Designing a minibinder against a DUF4286 family protein

The target is a DUF4286 family protein from Micromonosporaceae.

Target sequence: MAVNNRHLLLIHTSPFHGCENEFNHWYDRVHLAEVLAVPGFVGAQRFILPQTPGERRRYVAIYELESDDIAATMERFEKARPTMSTTPALDPASVTVELLTAVTPMVTPGQPQ

Starting binder sequence: MKAYAKDEEYAEMIQNVLEQVTGQELELLEDEDGNLYFEFEYPSKEELLEDVKEFYKSAGGGNAEETLESFKEHAKIIEN

The predicted pose of the binder on its target:
Amino acid sequence: MAVNNRHLLLIHTSPFHGCENEFNHWYDRVHLAEVLAVPGFVGAQRFILPQTPGERRRYVAIYELESDDIAATMERFEKARPTMSTTPALDPASVTVELLTAVTPMVTPGQPQ
Amino acid sequence: MKAYAKDEEYAEMIQNVLEQVTGQELELLEDEDGNLYFEFEYPSKEELLEDVKEFYKSAGGGNAEETLESFKEHAKIIEN
């Protein structure tokens, strides 16, 4: 598979303070599966950023995408989003999105450069 | 207008949402029965709830109607 057809979608989110349990339950149990149902999404993992005292908890969902036409895949994702569930625990102002495209194959220890 | 927090755990979420929607600084209040609420000026309950829905819709994270219904499970809005 060509390396240029692999992408990562990084979605930063934060729950409102005090709402972490509802937010994480929804994300882990419902939302990841809804996003993965979009054609081209092939994997997902959630991460938490280091805690900064006095700040809300910050999370990143990293989705793996395989697509030969990433613009079309992202358009399909955006059209699907309004039909997905969400939670009042998510602060809408916290959401940022980055799309990355692989420029190398996956490199592991002991592989040729 | 008043918004009652059905659970103290969610009062800060309700405060943040309502402050962004109304543009007002709100204070958590307690009535004589121990119920927690916010008091603020807004044209109507219907307009408030539509604006809450639009607030959640602006993030593009999902079905805003379902999100509004979930918000209402945490907050009871009373005109007057």

All structures and outcomes here come from comparing computer predictions of the interface, and none is measured.

Trial 1 makes S70->K in the binder's third helix, where serine rests against target P88. Predicted affinity rises sharply, and this variant becomes the working design. Lysine keeps the proline contact and hydrogen bonds to the backbone of target T86, while binder E66 settles against target S85. The longer side chain probably helps by reaching a partner that serine cannot.

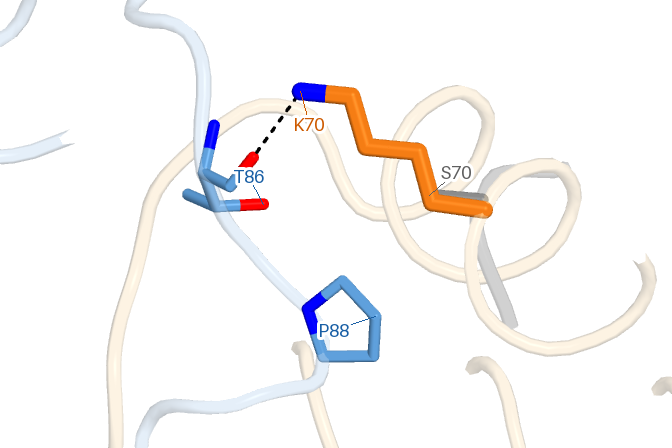
S70->K beside target T86 and P88, with the old side chain gray, the new one orange and target residues blue. Throughout, dashed lines are the polar contacts of just the one model drawn; only those that persist from model to model count as bonds in the text.

Trial 2 tests Y56->F in the second helix. The tyrosine touches target P88 and P92 and hydrogen bonds to the P88 backbone. The variant comes out far behind in the prediction. It cannot be placed reliably on the target, which suggests that the missing hydroxyl is an important anchor in this design.

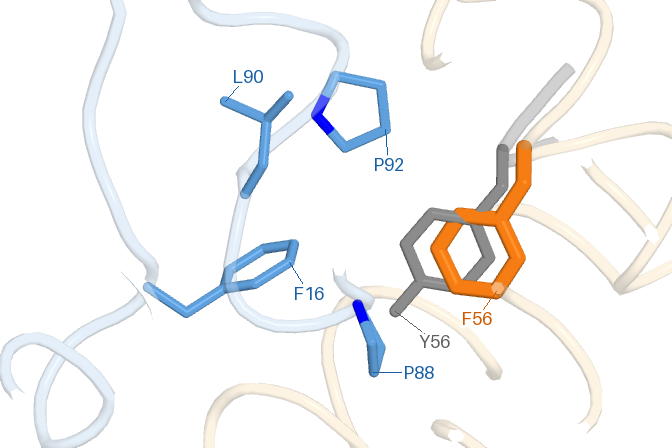
Y56->F with target F16, P88, L90 and P92.

Trial 3, M13->L, changes a first-helix methionine lying among target F16, C19 and P88. Predicted affinity falls steeply. Leucine retains target C19 and P88 and adds A89, but loses F16. A shorter, branched side chain seems unable to span this patch as flexible methionine does.

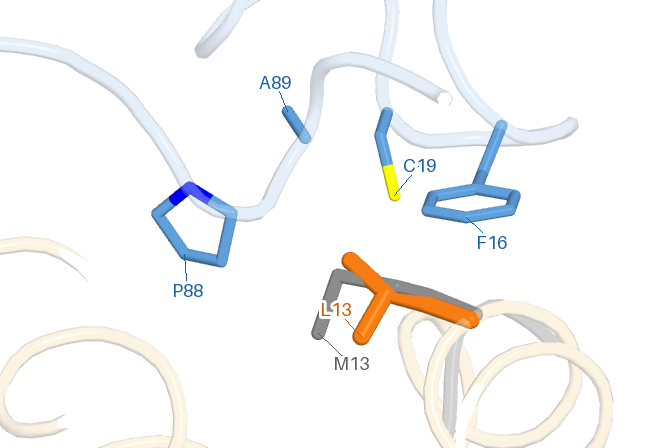
M13->L with target F16, C19, P88 and A89.

Trial 4 puts A59->H in the second helix, where alanine touches target P92. The prediction is essentially level, so alanine stays. Histidine reaches target A93 as well as P92, but the extra contact apparently adds little.

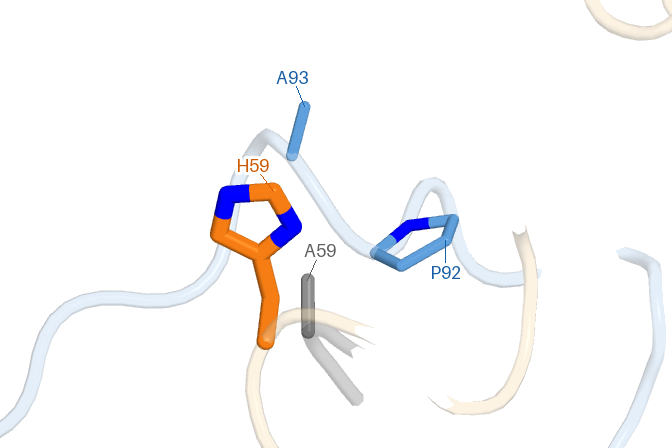
A59->H beside target P92 and A93.

Trial 5 combines T67->L + H74->Q in the third helix. Threonine hydrogen bonds to target T86 and touches P88, and histidine hydrogen bonds to target E22. The pair lands far behind the working design in the prediction, with no dependable arrangement of the complex. Disrupted polar contacts are a plausible cause, though neither mutation can be singled out.

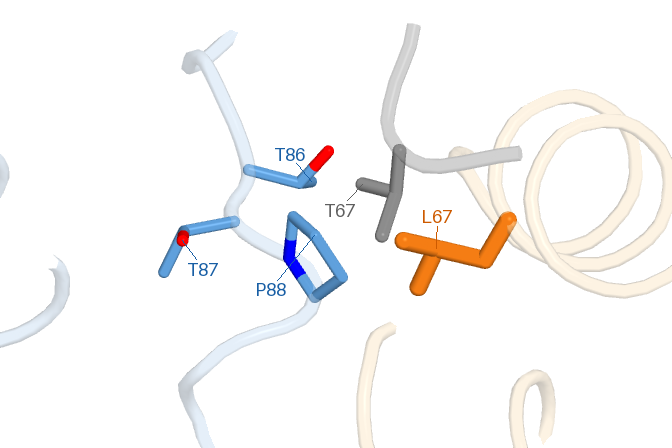
T67->L with target T86, T87 and P88.

Trial 6 makes E66->Y + F71->L in the same helix, where glutamate leans on target S85 and phenylalanine grazes target P88. There is a large fall in predicted affinity. The binder shifts, with its new tyrosine meeting target E22 and P88 and its leucine finding no lasting partner. Binder Y56, N63 and T67 lose interactions with target P92, P82 and T86, respectively, so the cost may lie in disturbing the wider interface.

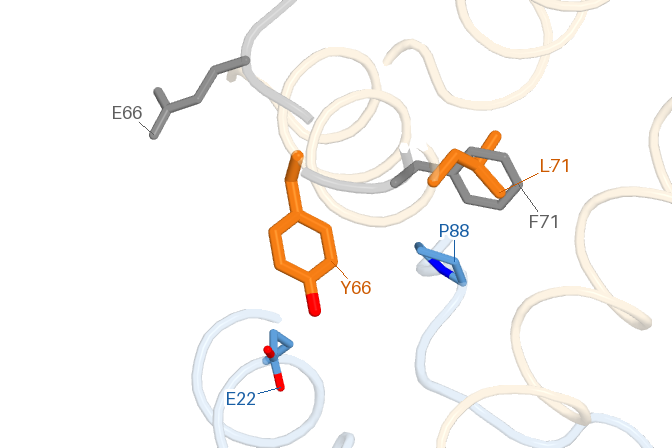
E66->Y + F71->L near target E22 and P88, with the old binder overlaid on the new pose.

Trial 7, F71->Y, adds a hydroxyl to the ring that grazes target P88. This variant comes out behind in the prediction. Tyrosine actually sits more fully against that proline, so the contacts do not explain the loss.

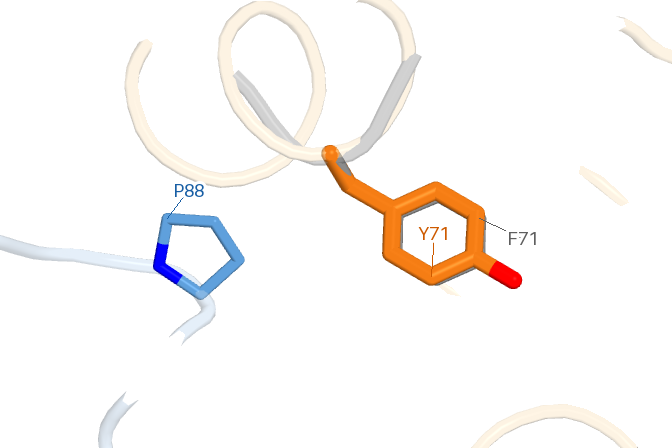
F71->Y beside target P88.

Trial 8 introduces G61->L in the loop between the second and third helices, where glycine only brushes target R81 and T86. Predicted affinity rises, and the mutation joins the working design. Leucine reaches target W26, H31 and M84. Burying its nonpolar side chain probably outweighs the contacts lost nearby, including backbone hydrogen bonds from binder G60 to target R81 and from binder N63 to target M84.

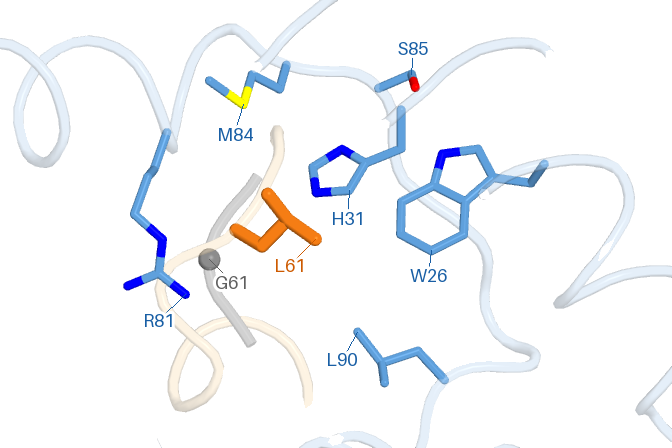
G61->L with target W26, H31, R81, M84, S85 and L90.

Trial 9 pairs V17->Y + Y56->F. The first-helix valine touches target F16, while the tyrosine contacts target P88 and P92 and bonds to the P88 backbone. The pair comes out ahead in the prediction, and both mutations are carried forward. Binder Y17 lies against target F16, P88 and P92 and hydrogen bonds to the backbones of P88 and L90, while binder F56 keeps only a contact with target P88. Elsewhere, binder E12 gains a salt bridge to target R56, binder L61 picks up target L90 and P92, and binder F55 loses its contacts. Since Y56->F alone is so costly in trial 2, the new tyrosine likely takes over the anchoring role from another helix.

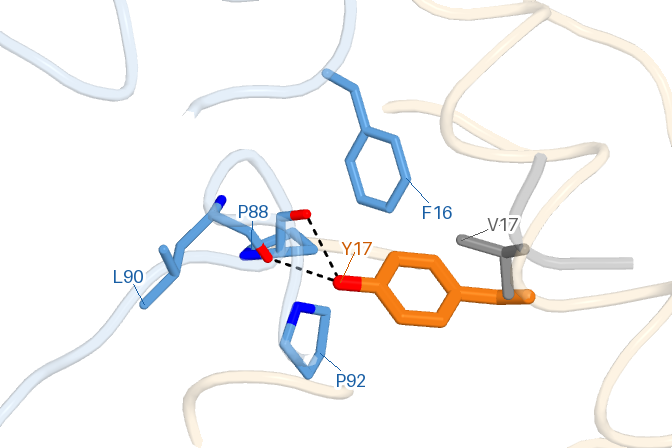
V17->Y with target F16, P88, L90 and P92.

Trial 10 makes E9->Y + K70->S. The first-helix glutamate skims target H17, G18 and C19. Lysine now hydrogen bonds to target S85 as well as the T86 backbone, and touches P88. Predicted affinity falls. The tyrosine remains peripheral, while serine keeps the proline contact and bonds to target E22 instead. Binder E66 also loses a hydrogen bond to target S85. A looser hold on this loop is plausible, but the pair alone cannot settle the cause.

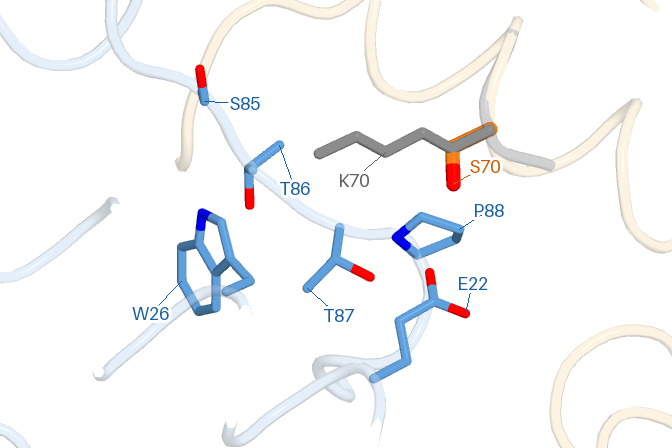
K70->S with target E22, W26 and S85 through P88.

Trial 11 tries A59->G + K70->R. The alanine now only grazes target P92, and the lysine holds target S85, T86 and P88. In the prediction, the variant drops far behind. Glycine has no stable contact, and arginine keeps target T86 and P88 but misses S85. Glycine may loosen the second helix, or arginine's broad tip may fit poorly; the two effects are not separated.

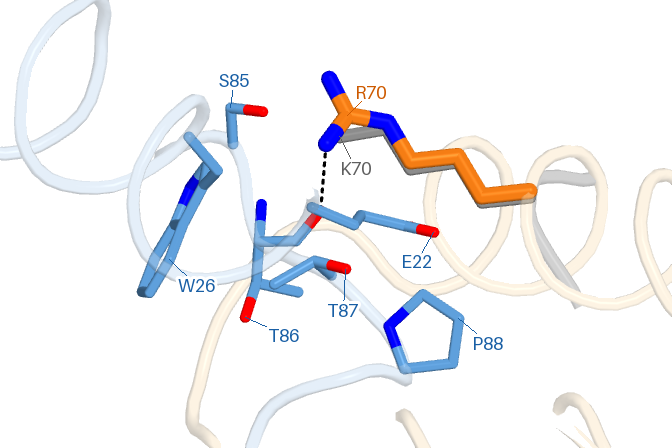
K70->R with target E22, W26 and S85 through P88.

Trial 12 takes E9->Y alone, at the fringe of target H17, G18 and C19. Predicted affinity hardly moves, and glutamate is retained. Tyrosine rests on target G18 to no evident benefit. This points to the lysine replacement as the likely source of the loss in trial 10.

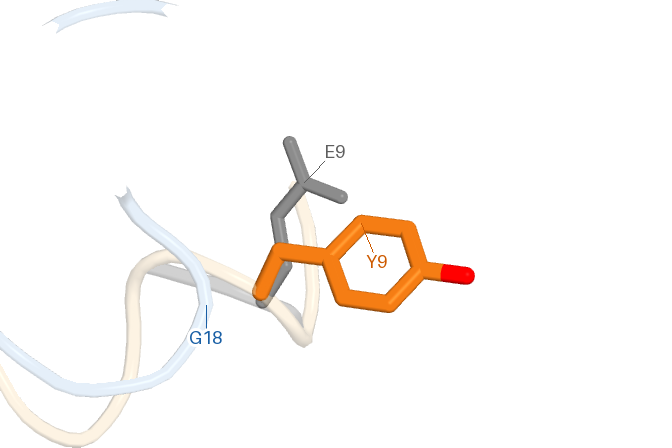
E9->Y beside target G18.

Trial 13 places G60->L in the binder's loop, where glycine lightly brushes target R81. The variant ties with the working design in the prediction and is not kept. The new leucine meets target T86, L90 and P92, but binder L61 loses target P92 and V95, and binder Y10 loses its hydrogen bond to target E22. The neighboring leucines may compete for one surface, so that gains and losses cancel.

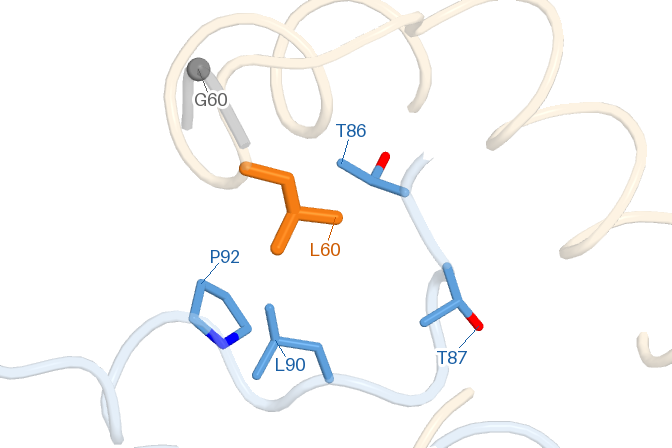
G60->L near target T86, T87, L90 and P92, with the old binder overlaid on the new pose.

Trial 14 combines N16->I + Y17->W. Both old residues touch target F16, and the tyrosine also contacts target P88 and P92 and bonds to the P88 and L90 backbones. Predicted affinity falls a long way. Both replacements still meet target F16, and tryptophan keeps P92 and the P88 hydrogen bond, but loses the L90 bond and its snug fit against P88. The larger ring may be a poor substitute, although isoleucine could share the blame.

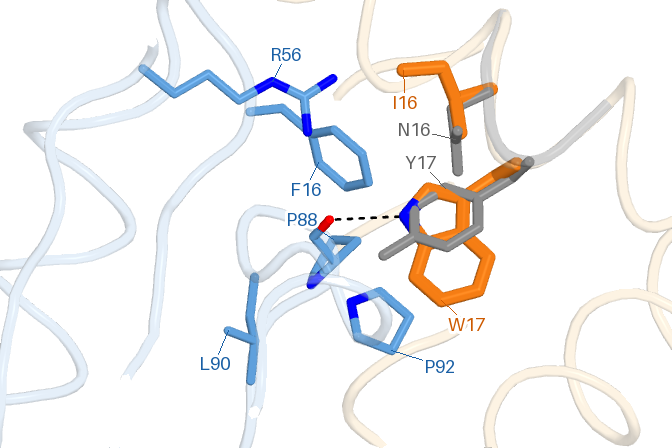
N16->I + Y17->W with target F16, R56, P88, L90 and P92.

Trial 15, M13->R, returns to the methionine among target F16, C19 and P88. The prediction puts it far behind, and no trustworthy placement emerges. Burying a charge in this largely nonpolar patch is probably costly. Together with the leucine result, this suggests that both shape and nonpolar character matter here.

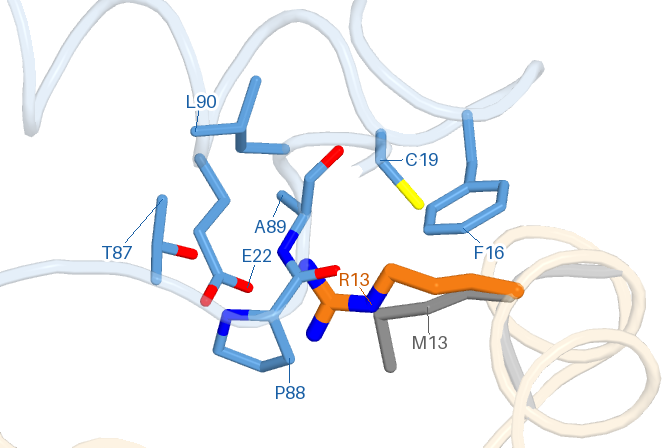
M13->R overlaid on the earlier design's pose, near target F16, C19, E22 and P88.

Trial 16 makes K70->V, replacing the lysine that bonds to target S85 and T86 and lies against P88. Predicted affinity falls. Valine preserves only the proline contact, and its inability to form side-chain hydrogen bonds is the likely reason.

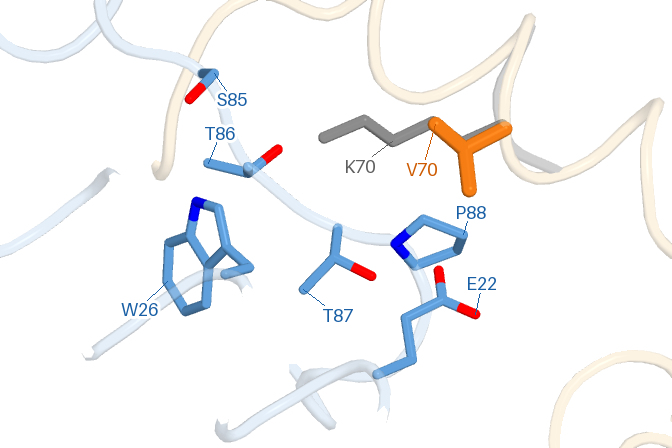
K70->V with target E22, W26 and S85 through P88.

Trial 17 tests K70->M at the same site beside target S85, T86 and P88. It comes out behind in the prediction. Methionine touches target T87 and P88 but makes neither hydrogen bond, and binder E66 loses its bond to target S85. Length alone seems insufficient without lysine's amino group.

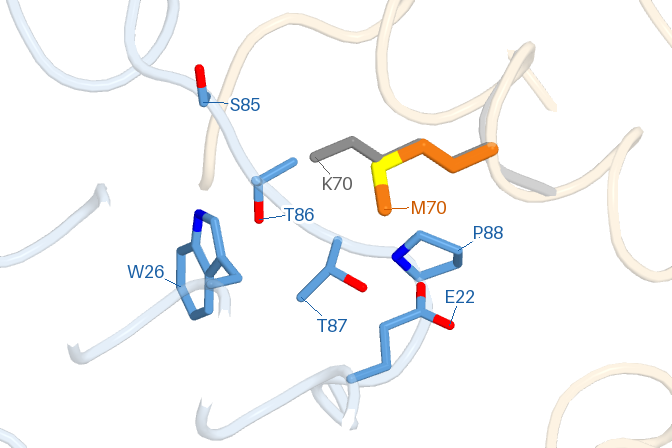
K70->M with target E22, W26 and S85 through P88.

Trial 18, N63->F, alters a loop residue whose backbone hydrogen bonds to the backbones of target P82 and M84. Predicted affinity falls heavily. Both bonds persist, and although binder L61 loses target V95, other contacts appear, leaving no clear explanation. Asparagine may simply suit the loop's shape better.

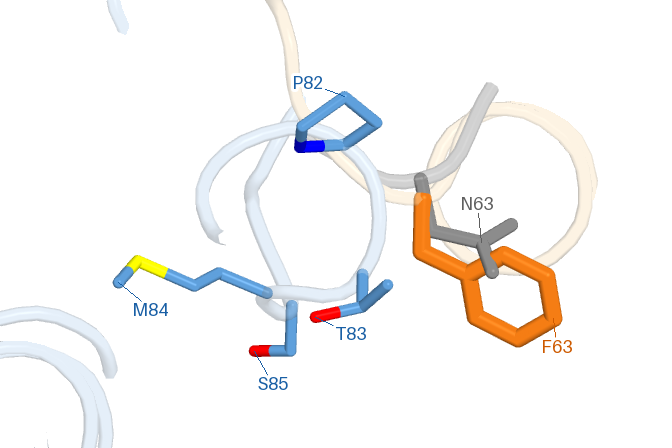
N63->F with target P82, T83, M84 and S85.

The best design overall is the one from trial 9, carrying V17->Y + Y56->F + G61->L + S70->K. It comes out far ahead of the start in the prediction, with a confidently modelled interface.

Final binder sequence: MKAYAKDEEYAEMIQNYLEQVTGQELELLEDEDGNLYFEFEYPSKEELLEDVKEFFKSAGLGNAEETLEKFKEHAKIIEN

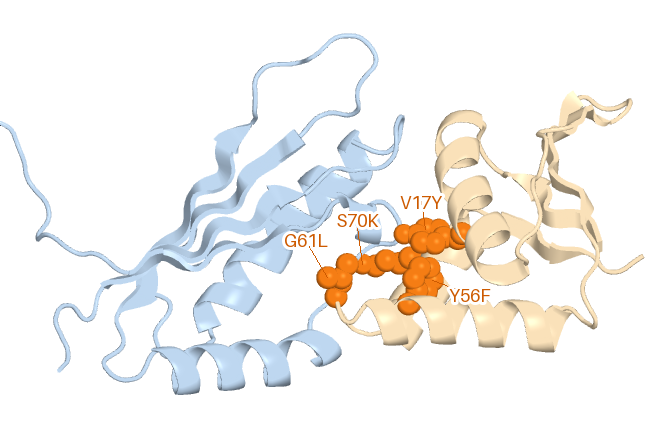
The final complex, with the target pale blue, the binder pale orange and side chains that differ from the start as orange spheres.

The predictions favor a binder that surrounds target P88 with nonpolar surface and hydrogen bonds to the backbone of its loop. On the binder, that means flexible M13 spanning target F16, C19 and P88, and a tyrosine to anchor the loop, best supplied by Y17 alongside F56. Position 61 benefits from leucine, which ends up against target L90, P92 and V95. Position 70 prefers lysine, long enough and polar enough to bond to target S85 and T86. Supporting contacts run from binder N63 to target P82 and M84, from binder E66 and T67 to target S85 and T86, from binder Y10 and H74 to target E22, and from binder E12 to target R56.

The predictions disfavor removing the anchoring tyrosine without a replacement, putting leucine or arginine at binder position 13, giving up lysine at 70, and placing phenylalanine at 63 or tyrosine at 71. Larger side chains tried at 9, 59 and 60 make new contacts without raising predicted affinity.